# Side-chain changes in a nanobody against an Eikenella DUF4926 protein

The target is a DUF4926 domain-containing protein from Eikenella.

Target sequence: MREYRLLDVVRLKRDWREHGLRAGSIGTVVDVYGRDAYEVEFANQRGETLALLVLHAPRDFEQYETA

Starting nanobody, numbered sequentially rather than by an antibody scheme: QVQLQESGGGLVQPGGSLRLSCAASGTTVRLSAMGWYRQAPGKERELVASITRRGYTQYAESVEGRFTISRDNVKNTLYLQMNSLKPEDTAMYYCRDFTSDSWGQGTQVTVSS

Predicted structure:
């Protein structure tokens, strides 16, 4: 059973310096790849894509919950 | 049924180049997100390079600037061009089609002086 779903909001657990991203950067799941890998989009406040990464759960990111 | 068949591995001296191929059937490479992983003895399998359906590429920091992932839509084949090879690049390399969650059998790359 998959842990994350499309449009889930997540945050990075570590830096991705090649893409200008720091731990804590917020992204959205835009595709699900099996049980272990996810395509995550990181966008600026204007909605422009800064990075589109294949990340592995749970190593690379965690759930982001807004109150 | 998706099948992925890797080739192009071998023994090479440091500083050398290899091109890995991943011939696909049962899926269309142009429409798939795909990647290359590697696993060295005693280490976990790691993502080396990926290409999304939209064409965004990603590389592990250790290979940035040396490796290039690409697709050949006519041959339905994913490539990994590996330049400036180092002994630490020695590993079994695997092709993965993320869309179908399918893996190839792997091809060995050995870089030794």
């Amino acid at each position: 059973m998959r842990e994350y779903r499309l449009l889930d909001v997540v945050r990075l657990k570590r830096d991705w310096r090649e893409h200008g991203l720091r731990a804590g950067s917020i992204g959205t799941v835009v595709d699900v790849y099996g049980r272990d890998a996810y395509e995550v989009e990181f966008a600026n406040q204007r909605g422009e894509t800064l990075a589109l990464l294949v990340l592995h759960a749970p190593r690379d990111f965690e759930q982001y919950e807004t109150a | 049924q998706v099948q992925l068949q890797e080739s192009g591995g071998g023994l090479v001296q440091p500083g050398g180049s290899l091109r890995l191929s991943c011939a696909a059937s049962g899926t269309t490479v142009r429409l798939s997100a795909m990647g290359w992983y590697r696993q060295a003895p005693g280490k976990e399998r790691e993502l080396v390079a990926s290409i999304t359906r939209r064409g965004y590429t990603q590389y592990a920091e250790s290979v940035e600037g040396r490796f290039t992932i690409s697709r050949d839509n006519v041959k339905n084949t994913l490539y990994l061009q590996m330049n400036s090879l180092k002994p630490e690049d020695t590993a079994m390399y695997y092709c993965r089609d993320f869309t179908s969650d399918s893996w190839g059998q792997g091809t060995q790359v050995t870089v030794s002086s």

All structures and effects on binding here are computed by a structure prediction model, so they are plausible estimates rather than measurements.

## Trial 1: Y56F

Y56F, in CDR2, improves predicted binding, and this variant becomes the parent sequence. The tyrosine lies against target T49 and L52; phenylalanine keeps both and adds A51, although binder L47 loses touch with target V54. This largely nonpolar patch probably suits a ring with no hydroxyl to desolvate.

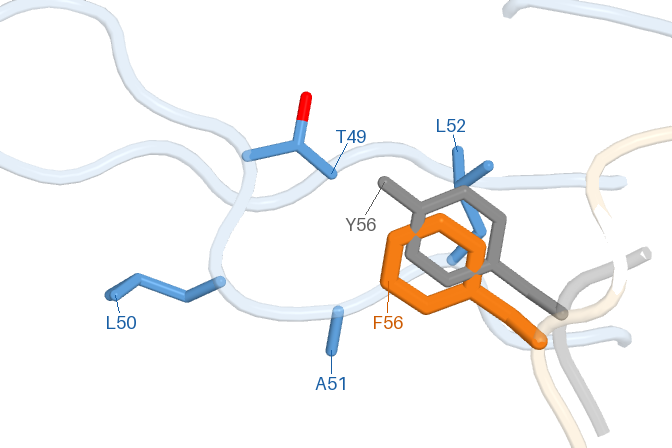
Y56F beside target T49, L50, A51 and L52, with the old side chain gray, the new one orange and target residues blue. Only one of the repeated predictions is pictured each time, with dashes for its possible hydrogen bonds; the text goes by what most predictions agree on, which may be fewer bonds.

## Trial 2: R54M

The predicted effect of R54M, also in CDR2, is negative. Arginine forms a salt bridge with target E41 and rests on L52. Methionine cannot pair with the carboxylate and only grazes the leucine, so it seems to give up the charge without gaining any packing.

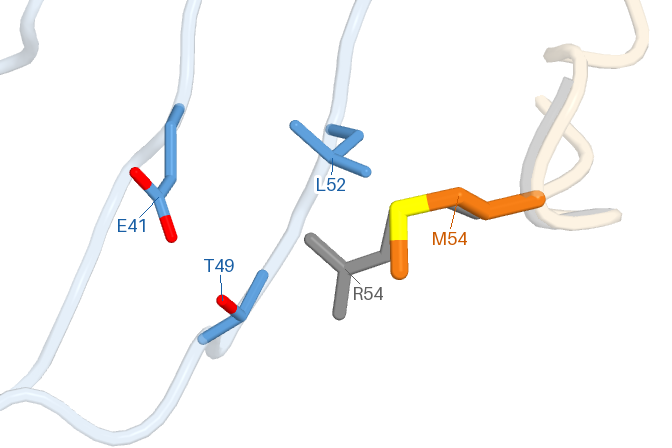
R54M with target E41, T49 and L52.

## Trial 3: F56W/F98Y

With F56W/F98Y, predicted binding is reduced. Both rings keep their partners, while the tryptophan adds target L50 and the CDR3 tyrosine adds target A37. Binder T57 also gains a backbone hydrogen bond to target H19, and binder E61 a salt bridge to target R17. These gains do not explain the result, and neither change can be blamed alone.

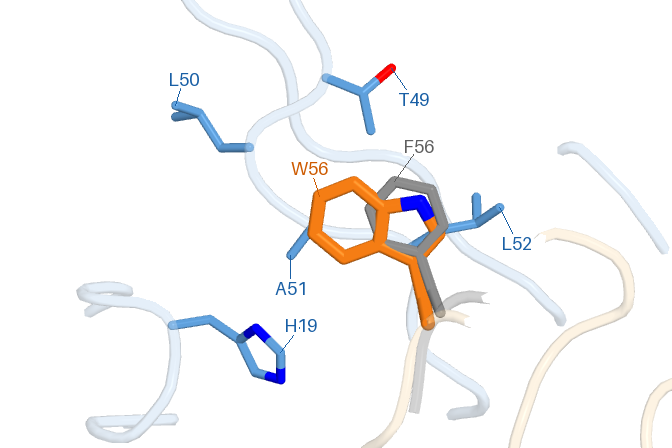
F56W with target H19, T49, L50, A51 and L52.

## Trial 4: R53Y

R53Y makes the nanobody far less likely to bind, by the model. This CDR2 arginine pairs with target D31, and with tyrosine in its place the nanobody cannot be positioned reliably. The lost salt bridge is a plausible cause, though the rigid ring may also fit poorly.

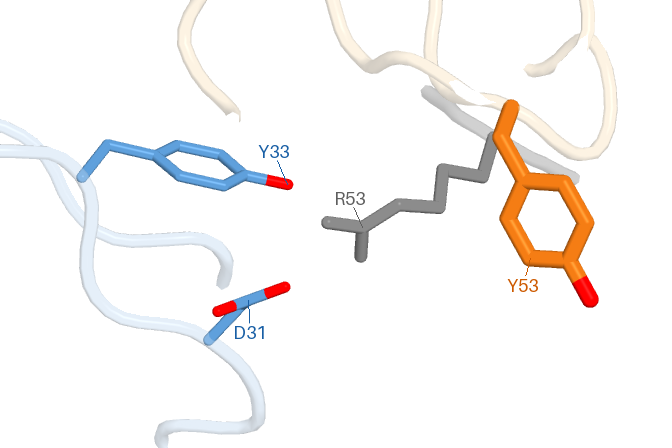
R53Y near target D31 and Y33.

## Trial 5: S50W/T52K

The CDR2 pair S50W/T52K sharply reduces predicted binding. In the parent sequence, S50 sits against target V54, and T52 against target E39 and L52. The variant has no dependable binding geometry. Both replacements are much larger and may crowd the target's strands, but their effects cannot be separated.

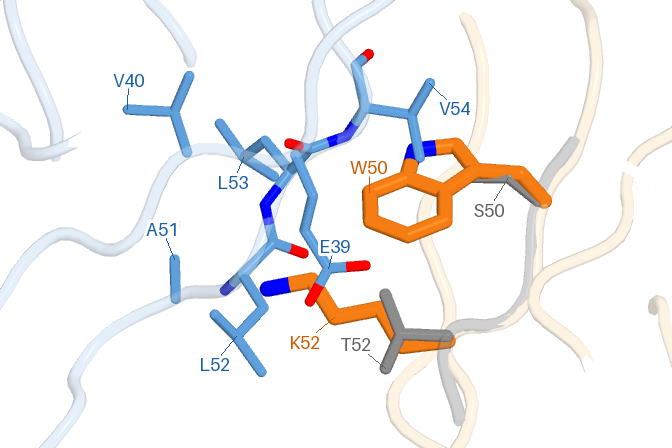
S50W/T52K laid onto the parent's pose, with target E39, V40, A51, L52, L53 and V54.

## Trial 6: R54N/F56M

R54N/F56M has a strongly negative predicted effect. It removes both the arginine that pairs with target E41 and the ring that covers target T49, A51 and L52, and no convincing complex emerges. Both original side chains touch L52, so the changes may undermine one patch from two sides.

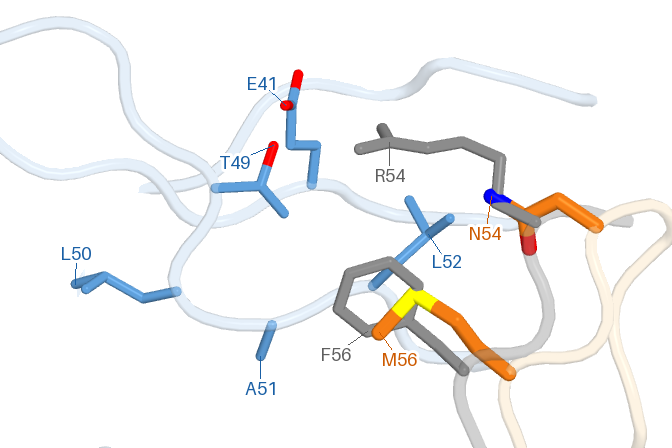
R54N/F56M with target E41, T49, L50, A51 and L52.

## Trial 7: T52S

Predicted binding falls with T52S. Serine still meets target L52 but loses the threonine's contact with E39. Elsewhere, binder L47 regains target V54 and binder E61 pairs with target R17, without making up the difference. The threonine's methyl group probably fills useful space.

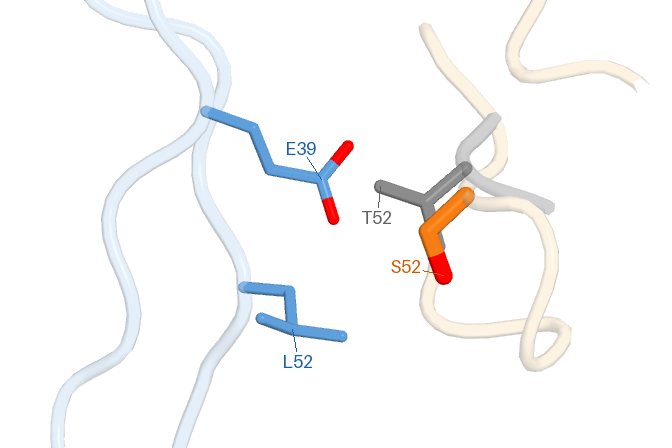
T52S beside target E39 and L52.

## Trial 8: A33P/S50G

By the model, A33P/S50G is less likely to bind. Proline preserves the CDR1 contact with target Y33, but glycine gives up the serine's hold on target V54. Binder T52 and R54 also lose target L52, and binder F56 loses target T49.

There are gains too: binder E44 pairs with target R59, binder L47 meets target V54, and binder R53 makes a backbone hydrogen bond to target Y33. The looser CDR2 packing may outweigh these, whichever change causes it.

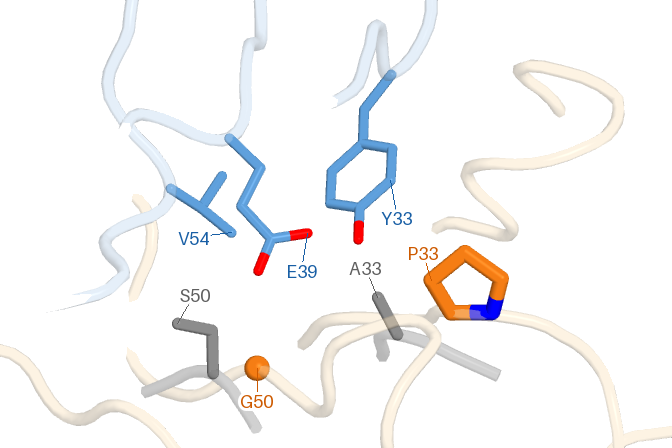
A33P/S50G with target Y33, E39 and V54.

## Trial 9: S50T

S50T reduces predicted binding. Serine and threonine both lie against target V54, so the contacts offer no explanation. There may simply be too little room for a branched side chain.

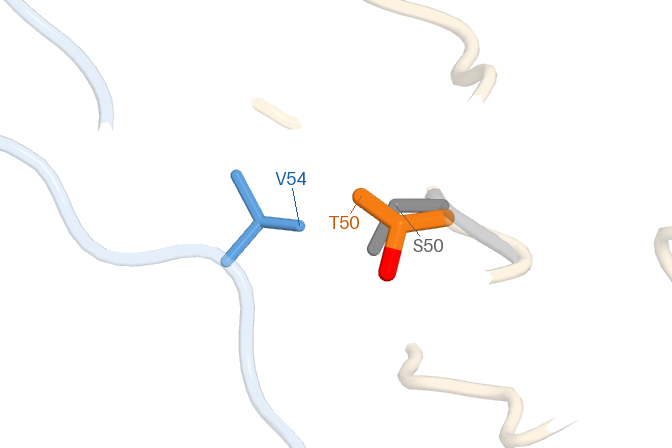
S50T next to target V54.

## Trial 10: R53L/F56Y

For R53L/F56Y, the predicted effect is strongly negative. Leucine removes the salt bridge to target D31, tyrosine returns a hydroxyl to the ring over target T49, A51 and L52, and the nanobody's placement becomes uncertain. The starting design forms an interface with that same tyrosine, which suggests that R53L is the more damaging change.

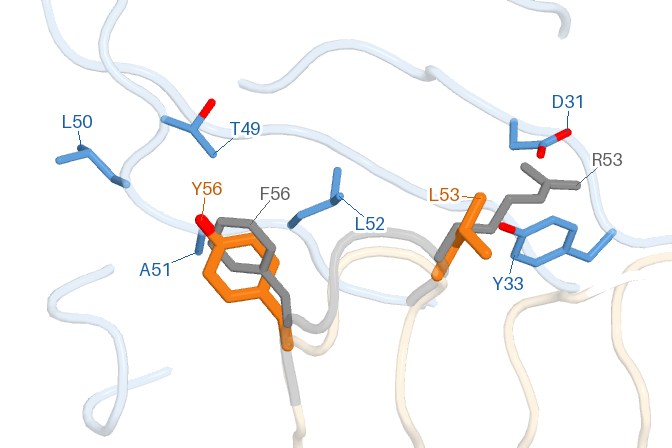
R53L/F56Y with target D31, Y33, T49, L50, A51 and L52.

## Trial 11: F56L

F56L greatly reduces predicted binding. Without the ring spanning target T49, A51 and L52, the model settles on no trustworthy arrangement. Leucine is hydrophobic too, so the patch probably needs the breadth and flatness of phenylalanine as well as its nonpolar character.

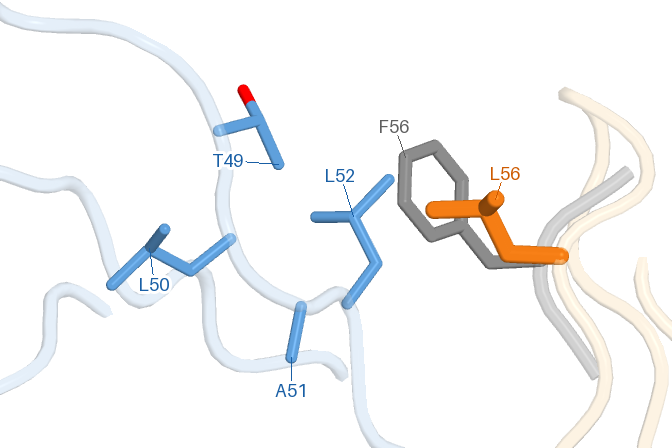
F56L laid onto the parent's pose, with target T49, L50, A51 and L52.

## Trial 12: T57E

The CDR2 change T57E has a negative predicted effect. Either side chain only brushes target H19; meanwhile binder L47 picks up target V54 and binder D101 loses target G34. The contacts give no clear cause, though extra negative charge may be unwelcome against an already acidic face.

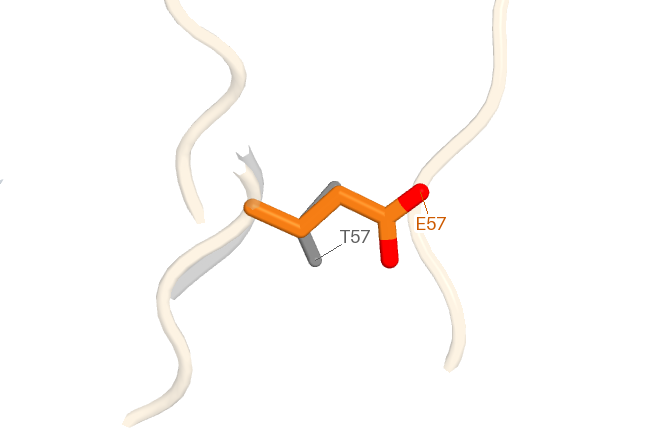
T57E, with no target residue close enough to be drawn.

## Trial 13: Q58G

With Q58G, predicted binding is improved, and the change joins Y56F in the parent sequence. The CDR2 glutamine contacts target W16, L53 and V54 and hydrogen bonds to the V54 backbone, whereas glycine only skims target H19 and L53.

In the framework, binder L47 regains target V54 and binder E64 gains a hydrogen bond to the backbone of target E18; in CDR3, D101 loses target G34. Removing even a well-connected side chain may let the surrounding surfaces settle together more comfortably.

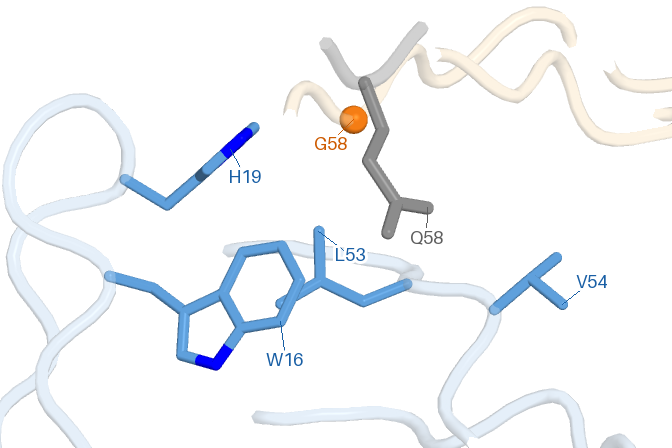
Q58G with target W16, H19, L53 and V54.

## Trial 14: F56H/Y59E

F56H/Y59E leaves the nanobody much less likely to bind, by the model. The smaller, more polar histidine keeps target L52 but loses T49 and A51. Binder Y59, at the edge of CDR2, lightly touches target W16, E18 and H19, and glutamate there puts a like charge beside E18.

Binder E64 also loses its contacts with target E18, while binder E61 meets target D15 and W16. Poorer packing and repulsion could both contribute.

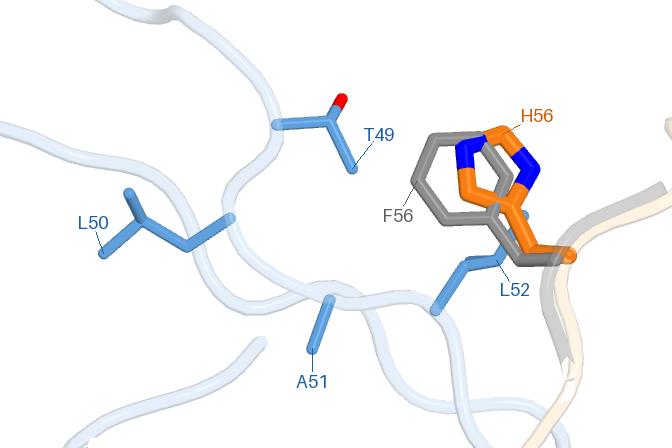
F56H with target T49, L50, A51 and L52.

## Trial 15: T52A

Predicted binding drops steeply with T52A. Alanine scarcely reaches target E39 and L52, both of which the threonine presses against. Together with the serine result, this suggests that the position needs the volume of a branched side chain.

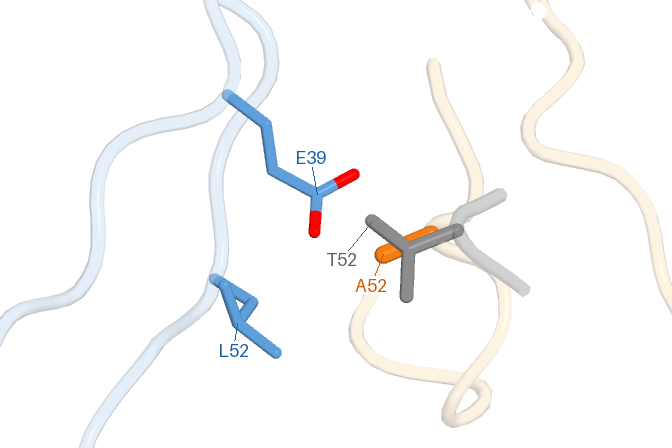
T52A beside target E39 and L52.

## Trial 16: R54F

The predicted effect of R54F is negative. In the current parent sequence, the arginine rests on target L52 without its earlier salt bridge to E41, and phenylalanine keeps that packing. The contacts leave the result unexplained, but as with methionine, losing a positive charge near an acidic surface may matter.

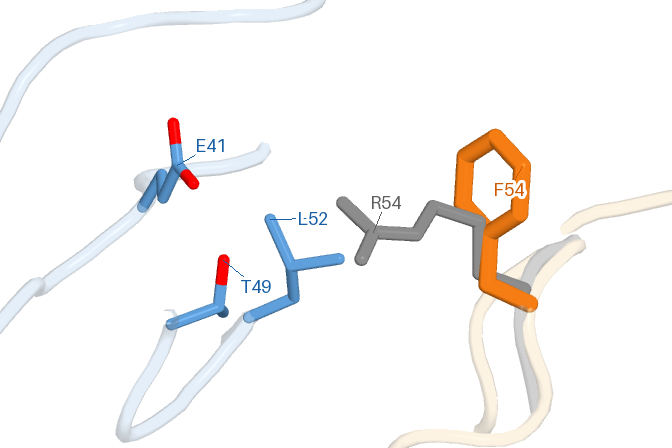
R54F with target E41, T49 and L52.

## Trial 17: T52V/Y59F

T52V/Y59F is more likely to bind, by the model, and both changes are carried forward. Valine matches threonine's branched shape and keeps target E39 and L52, with a methyl in place of the hydroxyl. Binder position 59 goes from glancing contacts with target W16, E18 and H19 to a backbone hydrogen bond with H19.

A less polar fit against the leucine or a better seated backbone could be responsible, but neither change is tested alone.

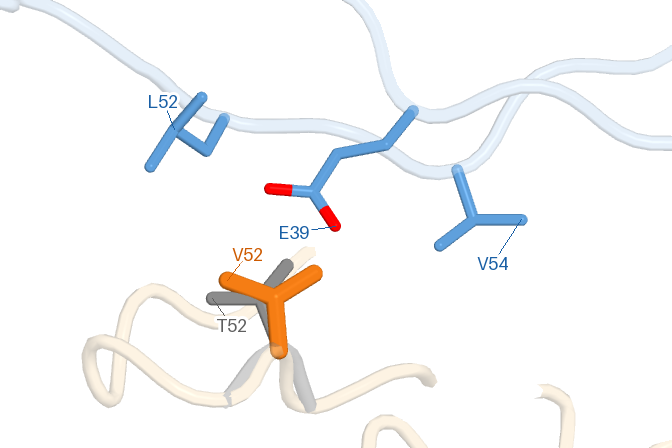
T52V with target E39, L52 and V54.

## The final design

The best design overall carries T52V/Y56F/Q58G/Y59F. Its predicted binding is greatly improved over the start, and its interface is modelled with confidence.

Final sequence: QVQLQESGGGLVQPGGSLRLSCAASGTTVRLSAMGWYRQAPGKERELVASIVRRGFTGFAESVEGRFTISRDNVKNTLYLQMNSLKPEDTAMYYCRDFTSDSWGQGTQVTVSS

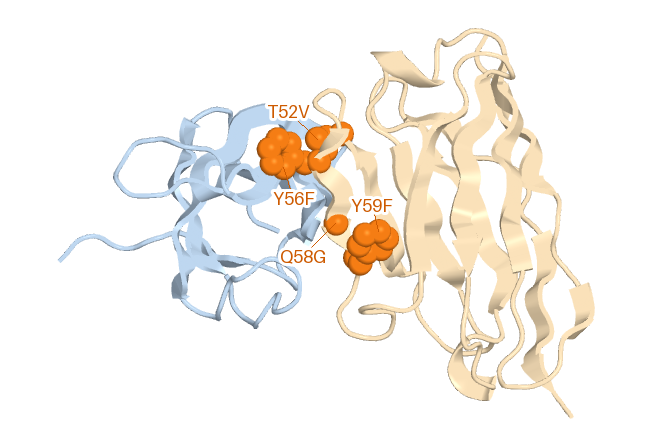
The whole final complex, with the target pale blue, the binder pale orange and the side chains that differ from the start as orange spheres.

## What this target wants from a binder

The predictions favor a closely fitted CDR2 over the strand bearing target A51, L52 and V54. On the binder, that means phenylalanine at 56, a compact branched residue such as valine at 52, serine at 50 and glycine at 58. Phenylalanine at 59 is favored in combination with the valine. Arginine is preferred to every replacement tried at 53 and 54, although neither salt bridge persists in the final model.

Around this core, binder A33 and F98 meet target Y33, and binder R96 pairs with target D36. The framework contributes as well: Y37 and L47 lie against target H56, while E61, E64 and G65 engage the target loop from D15 to E18. None of these positions is varied alone, so their importance is inferred from the modelled contacts.

The predictions disfavor shrinking binder position 52, placing bulky residues at 50 and 52 together, and swapping the ring at 56 for leucine. Variants that add glutamate at 57 or 59 also fare worse. Fit appears to matter more than added contacts, since enlarging the rings at 56 and 98 reduces predicted binding while removing the side chain at 58 improves it.